# Side-chain replacements in a minibinder against human NEURL4

The target, from human Neuralized-like protein 4 (NEURL4): TLEFLENHGKNILLSNGNRTATRVASYNQGIVVINQPLVPQLLVQVRIDFLNRQWTSSLVLGVITCAPERLNFPASACALKRAAWLLRGRGVFHNGLKICEKFGPNLDTCPEGTILGLRLDSSGGLHLHVNGVDQGVAVPDVPQPCHALVDLYGQCEQVTIVNP

The starting 80-residue minibinder: SKYRVTIEVEGDPEALKRVALMIRWIAEKLGLKVEIEVKDGKLRITIEGLSEELAKELAEYLKLLAEDWGLKVEVKIEET

A model of the two together, with the target as the first chain:
């Protein structure tokens, strides 16, 4: 069963059998990681449950390619300098560098109820899905194994894994 | 002054092919000119025209990228 790992950002409270993550303080320290690595047949899906529109930026979505169970997370995902491929706003980031200015929809404008998905294709390409619609290849080849990551940053205060 | 980063990568042949394609893709996205060649069973990647600060940052970035693919990497930064 897909769950968020117990190793997570300091401001996260897990609930709903570890399928719901809530940021309970501040605007950061909200990194969570999905417990199973991505495989081509697996579409990991999370729903945005609660947003606080006082902030201008929202969640970051992506993957890490290192073992997540004992990793020390920084205050925000974009500070990861190693083993991270991230989607933020419309940009694609890798290990702290913005490598693409525009991919897919702007994550900062996704409303509550949006279902965001990540999967790998057979070539190792990372795909973003938005409400079930494939947005295409964000990154053409990601090393495996990798795990899906969500940073409940700024606006984003709660997400839930909606996989069966 | 301008700087050149040279990276030599060795390891599994399939991982070398994948890293080469990924580095070319990344260089394209960053607007960087990259030369990739195979020499003595190793993959050699050269990027020129860099500021000193960018050369240092890119060298570390590419080293870690290659290591994420399980490859052994050596990096050199030269002023040109």
């Amino acid at each position: 069963t897909l769950e968020f790992l117990e190793n997570h950002g300091k401001n996260i409270l897990l609930s709903n059998g570890n399928r719901t993550a809530t940021r309970v303080a501040s605007y950061n320290q909200g990194i969570v990681v999905i417990n199973q690595p991505l495989v081509p047949q697996l579409l990991v899906q999370v729903r945005i449950d609660f947003l606080n529109r006082q902030w201008t930026s929202s969640l970051v979505l992506g993957v890490i390619t290192c073992a997540p169970e004992r990793l020390n997370f920084p205050a925000s995902a974009c500070a990861l300098k190693r083993a991270a491929w991230l989607l933020r706003g419309r940009g694609v980031f890798h290990n702290g560098l913005k490598i693409c200015e525009k991919f897919g929809p702007n994550l900062d404008t996704c409303p509550e109820g949006t279902i965001l998905g990540l999967r790998l294709d057979s070539s190792g390409g990372l795909h973003l899905h938005v409400n079930g619609v494939d947005q295409g290849v964000a990154v053409p080849d990601v090393p495996q194994p990798c795990h899906a990551l969500v940073d409940l940053y700024g606006q984003c205060e709660q997400v839930t894994i909606v996989n069966p | 002054s301008k700087y050149r980063v040279t990276i030599e990568v060795e390891g599994d042949p399939e991982a070398l092919k994948r890293v080469a394609l990924m580095i070319r893709w990344i260089a394209e996205k960053l607007g960087l000119k990259v030369e990739i060649e195979v020499k003595d069973g190793k993959l050699r990647i050269t990027i020129e025209g860099l500021s000193e600060e960018l050369a240092k940052e890119l060298a570390e970035y590419l080293k870690l990228l290659a290591e994420d693919w399980g490859l052994k990497v050596e990096v050199k930064i030269e002023e040109t």

The site combines strands carrying Trp85, His94, Leu97 and Ile99 with loops carrying Lys81 to Ala83, Asn95, and Ala138 to Pro143. Residue numbers above 80 always belong to the target.

The binder presents two helices. On helix 1, Arg18 forms a salt bridge with Asp141, Met22 lies against Trp85, Pro140 and Asp141, Trp25 covers Ile99 and Pro140, and Leu30 also meets Ile99. On helix 2, Glu57 touches Leu97, while Tyr61 hydrogen-bonds to His94 and rests against Asn95 and Leu97. Further along, Leu64 leans on Arg82, Leu65 meets His94, Asp68 pairs with Arg82, and Trp69 spans Asp141 to Pro143.

Every structure and binding effect described here is a computed prediction, not a measurement. Each mutant is built from, and compared with, the incumbent, the best design so far.

## 1. L64W and T80S

Combining L64W with T80S gives a far poorer predicted binder. The model cannot place it reliably, so its contacts are uninformative. An indole may be too bulky where Leu64 lies against Arg82, but the effect cannot be separated from the replacement at the binder's C-terminus.

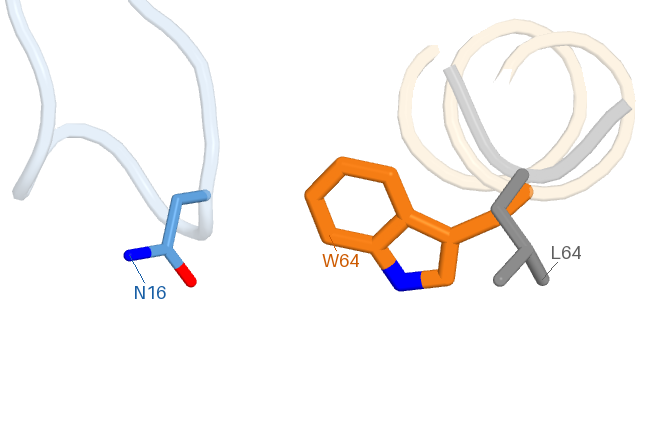
L64W with target Asn16, the old binder overlaid on the new pose; old side chains are gray, new ones orange and target residues blue. Throughout, dashed lines are the polar contacts of just the one model drawn; the text counts only contacts that most of the models share.

## 2. I26F and T80S

The mutant carrying I26F and T80S is much less likely to bind, by the model. Binder Ile26, on helix 1, only grazes Ile99, and the mutant has no dependable placement. A ring here might disturb the seating of the helix, though no contact shows this.

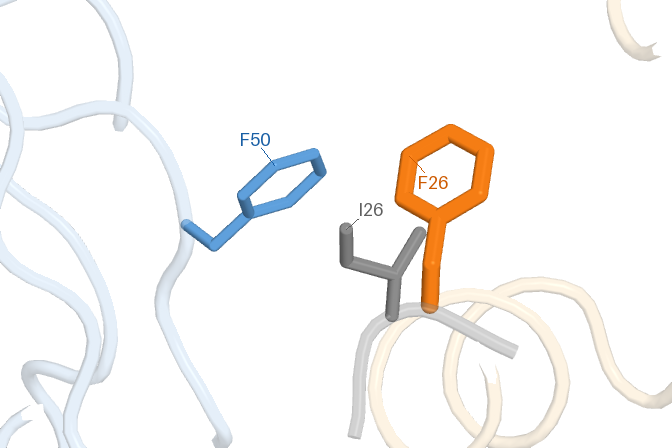
I26F with target Phe50, the old binder overlaid on the new pose.

## 3. L64I and T80S

L64I with T80S makes a better predicted binder, and both replacements carry forward. Ile64 keeps the contact with Arg82, Ser80 is as unengaged as the threonine, and Leu30 leaves Ile99. Isoleucine branches closer to the backbone and may fit the aliphatic stretch of the arginine better. Since T80S also appears in both earlier mutants, position 64 is the likelier source of the gain.

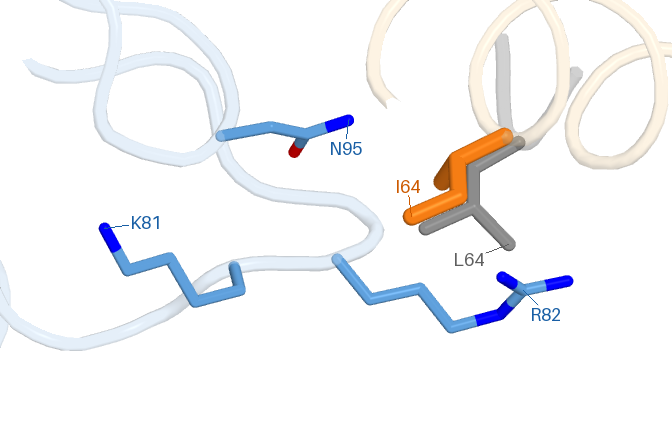
L64I with target Lys81, Arg82 and Asn95.

## 4. I23L and I64L

Together, I23L and I64L are expected to hurt. Binder position 23, on helix 1, has no persistent target contact with either side chain, while the restored Leu64 only brushes Lys81 and Arg82. Leu65 loses His94, Met22 loses Asp141, and binder Lys29 shifts from Ile99 to Cys100 as Leu30 returns to Ile99. Helix 2 seems less snugly seated, though either replacement could be responsible.

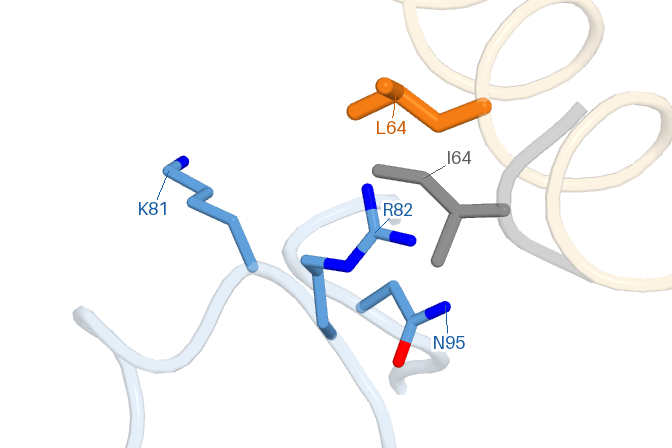
I64L with target Lys81, Arg82 and Asn95.

## 5. L54F and I64L

Pairing L54F with I64L yields a poorer predicted binder. Phe54, on helix 2, reaches Leu97 where the leucine has no lasting contact, and Leu64 stays on Arg82. Trp25 gains Ala138 and Val139, but Leu65 loses His94 and Trp69 loses Asp141. The added hydrophobic contacts apparently do not repay what is given up.

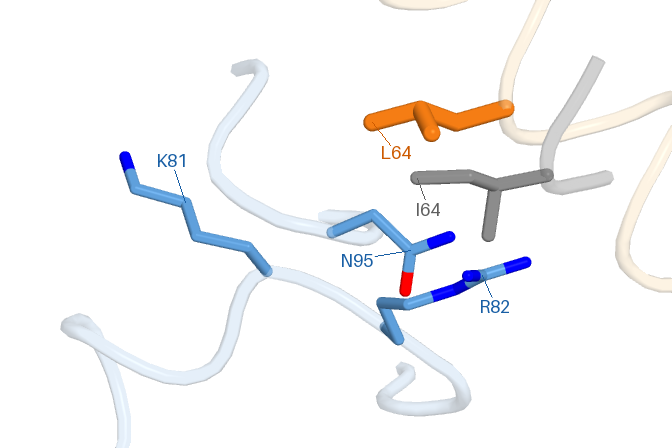
I64L beside target Lys81, Arg82 and Asn95.

## 6. R18Y and D68E

With R18Y and D68E, the model finds binding less likely. Tyr18 lies against Trp85, Asp141 and Pro143 and hydrogen-bonds to the Asp141 backbone. Glu68 keeps the aspartate's bond to the Ala83 backbone and adds one to Asn95. However, the salt bridges from these positions to Asp141 and Arg82 disappear, and Trp25 and Lys29 both leave Ile99. Lost charge pairing or lost hydrophobic cover could explain the result.

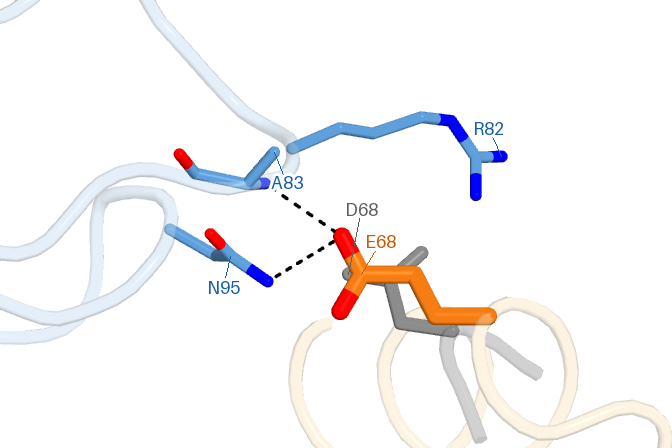
D68E with target Arg82, Ala83 and Asn95, the old binder overlaid on the new pose.

## 7. L21R and I64L

L21R plus I64L is a poorer predicted binder. Neither leucine nor arginine at binder position 21, on helix 1, holds a target contact. Leu64 merely skims Lys81, Arg82 and Asn95, so looser packing there is the more visible explanation.

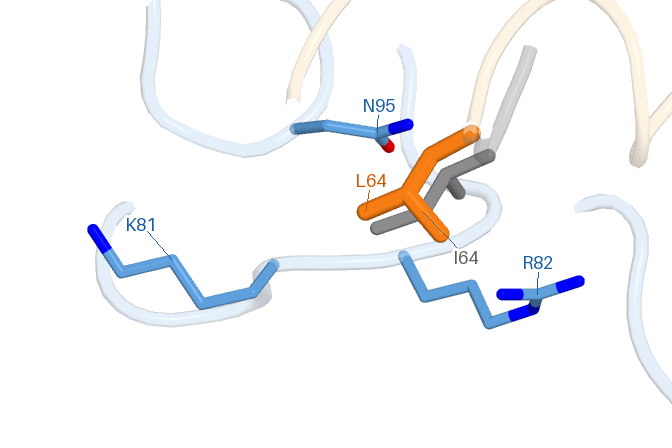
I64L near target Lys81, Arg82 and Asn95.

## 8. W25F and I64L

W25F with I64L is expected to hurt badly. In the incumbent, Trp25 bridges Ile99 on a strand and Pro140 on a loop; the mutant cannot be docked with confidence. Phenylalanine may be too small to span that gap. The drop exceeds those of the earlier I64L mutants, which implicates position 25 without isolating it.

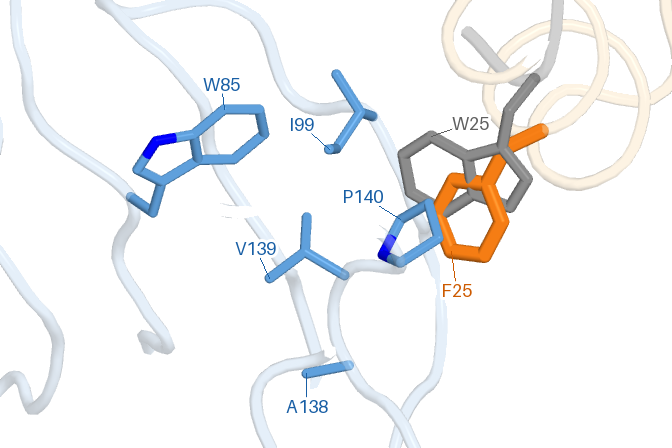
W25F with target Trp85, Ile99, Ala138, Val139 and Pro140.

## 9. L65F

L65F alone produces a better predicted binder, which becomes the incumbent. Phe65 meets His94 as the leucine does, but a flat aromatic ring plausibly suits the imidazole better. Elsewhere, Trp25 gains Trp85 and Asp68 gains a hydrogen bond to Asn95, while Trp69 releases Val142. The benefit may therefore extend across both helices.

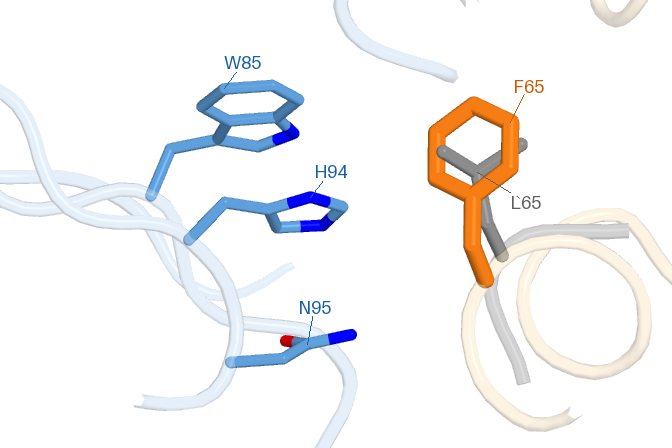
L65F with target Trp85, His94 and Asn95.

## 10. I64L

On its own, I64L makes binding less likely, by the model. Leu64 still rests on Arg82, but the bond from Asp68 to Asn95 is lost. This isolates the preference for isoleucine and suggests that I64L contributes to the earlier losses. The two residues are isomers, so shape presumably matters more than size.

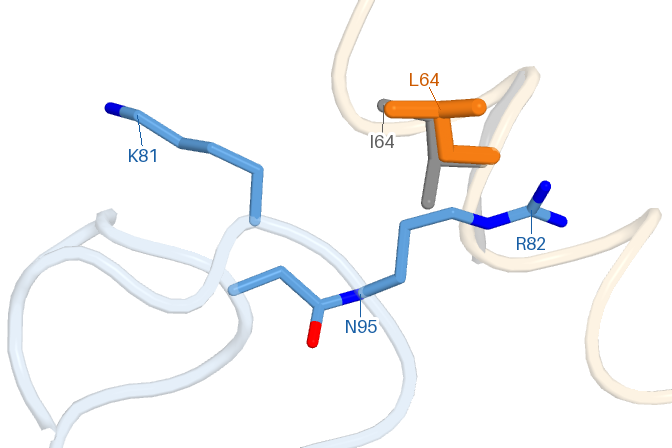
I64L alongside target Lys81, Arg82 and Asn95.

## 11. I64L, F65L and W69F

The triple mutant I64L, F65L and W69F is a far poorer predicted binder. The incumbent's side chains meet Arg82, His94 and Pro143 respectively, whereas the mutant has no trustworthy bound arrangement. Two replacements undo favorable choices, so any cost of shrinking Trp69 cannot be read separately.

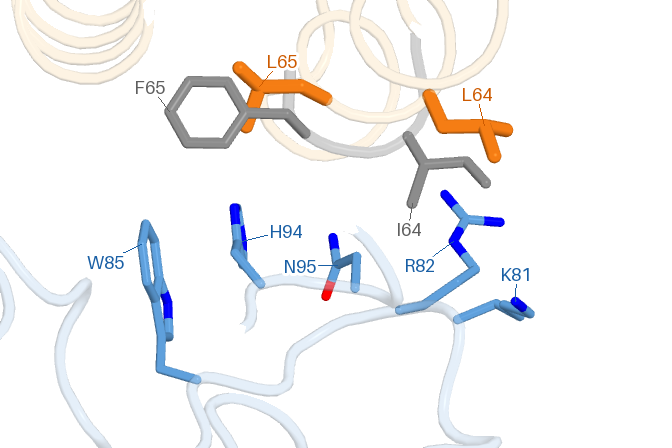
I64L and F65L with target Lys81, Arg82, Trp85, His94 and Asn95.

## 12. L21R and D68E

L21R and D68E together are expected to help, and both enter the incumbent. Arg21 just reaches Asp141, where leucine has no lasting contact. Glu68 gives up the aspartate's salt bridge to Arg82, keeps the hydrogen bonds to Asn95 and the Ala83 backbone, and adds one to His94. Arg82 still has a partner in binder Glu67.

The longer acid's reach is a plausible cause, but neither replacement is tested alone. Each also appears earlier in a poorer predicted binder, so the accompanying residues seem to matter.

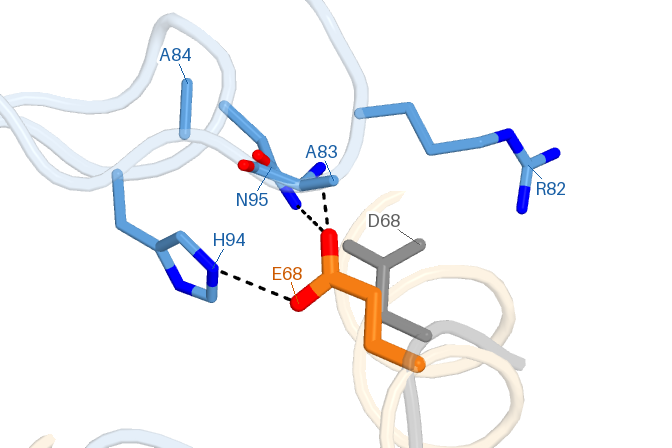
D68E with target Arg82, Ala83, Ala84, His94 and Asn95.

## 13. R18Y and M22L

By the model, R18Y with M22L is far less likely to bind. Tyr18 trades the Asp141 salt bridge for a backbone hydrogen bond and contact with Asp141 and Pro143, while Arg21 takes over the charge pairing. Leu22 retains Trp85 but loses Pro140 and Asp141. Trp25 also leaves Trp85, and Glu67 parts from Arg82. Branched leucine may be unable to follow methionine's path between strand and loop.

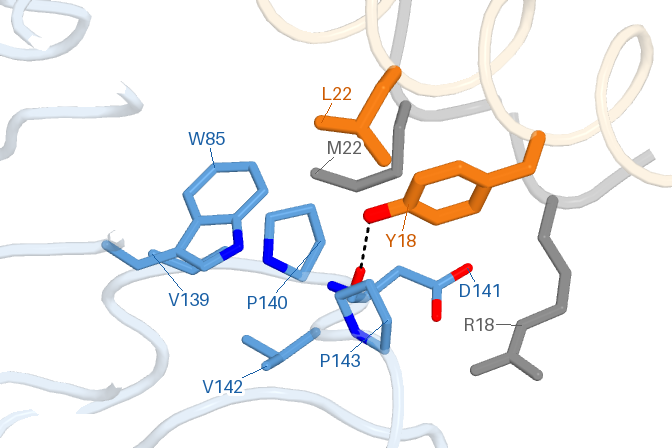
M22L and R18Y with target Trp85, Val139, Pro140, Asp141, Val142 and Pro143.

## 14. M22L and L58M

M22L combined with L58M gives a poorer predicted binder. Binder position 58, on helix 2, only grazes Leu97 with either residue. This time Leu22 keeps Pro140 and Asp141 but loses Trp85, as does Trp25. In both mutants, leucine covers only one side of a surface that methionine spans, which may account for the losses.

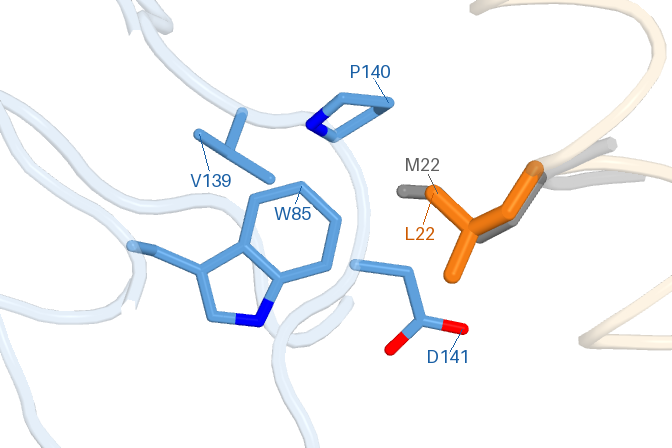
M22L with target Trp85, Val139, Pro140 and Asp141.

## 15. R18Y

R18Y alone leaves predicted binding about unchanged, and the incumbent stays. Tyr18 again bonds to the Asp141 backbone and lies against Asp141 and Pro143, while Arg21 supplies the salt bridge. That substitute is unavailable in mutant 6, which may partly explain its different outcome. Mutant 13 differs from this one only by M22L, so losing methionine is costly, at least alongside Tyr18.

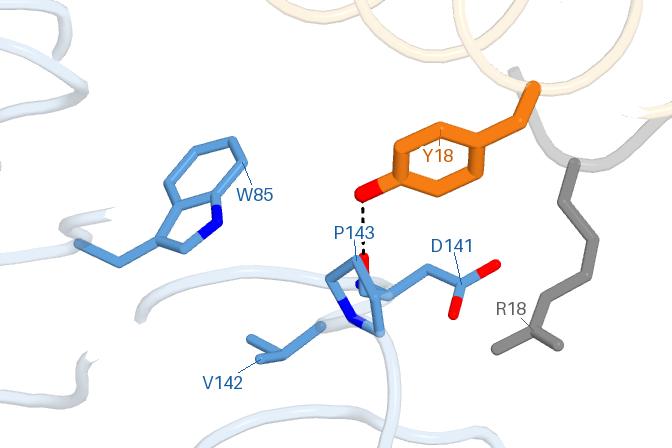
R18Y with target Trp85, Asp141, Val142 and Pro143.

## The final design and what the target wants

The best design is mutant 12: SKYRVTIEVEGDPEALKRVARMIRWIAEKLGLKVEIEVKDGKLRITIEGLSEELAKELAEYLKIFAEEWGLKVEVKIEES

It carries L21R, L64I, L65F, D68E and T80S, has a confidently modelled interface, and is a far better predicted binder than the start.

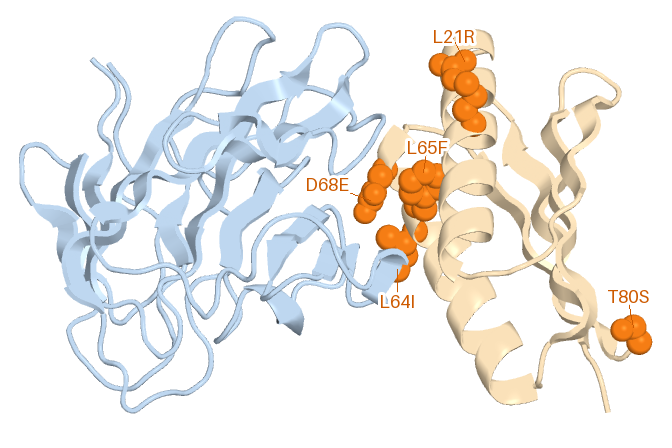
The final complex, with the target pale blue, the binder pale orange and side chains that differ from the start as orange spheres.

On binder helix 1, the predictions favor a positive charge paired with target Asp141, supplied by Arg18 or, when that position is tyrosine, by Arg21. They also favor a flexible methionine at 22 spanning Trp85 and Pro140, and a broad tryptophan at 25 joining those residues to Ile99.

On helix 2, they favor isoleucine at 64 against Arg82 and phenylalanine at 65 against His94. Glutamate at 68, introduced with Arg21, bonds to Ala83, His94 and Asn95, while Glu67 pairs with Arg82. Tyr61 and Trp69 provide further aromatic contact, though their individual contributions are untested.

The predictions argue against leucine at binder positions 22 and 64. Tryptophan at 64 and phenylalanine at 25, 26 or 69 also warrant caution, although each appears only alongside other replacements. Extra hydrophobic contact does not by itself improve predicted binding; this site seems to reward side chains whose shape and reach engage its strands and loops together.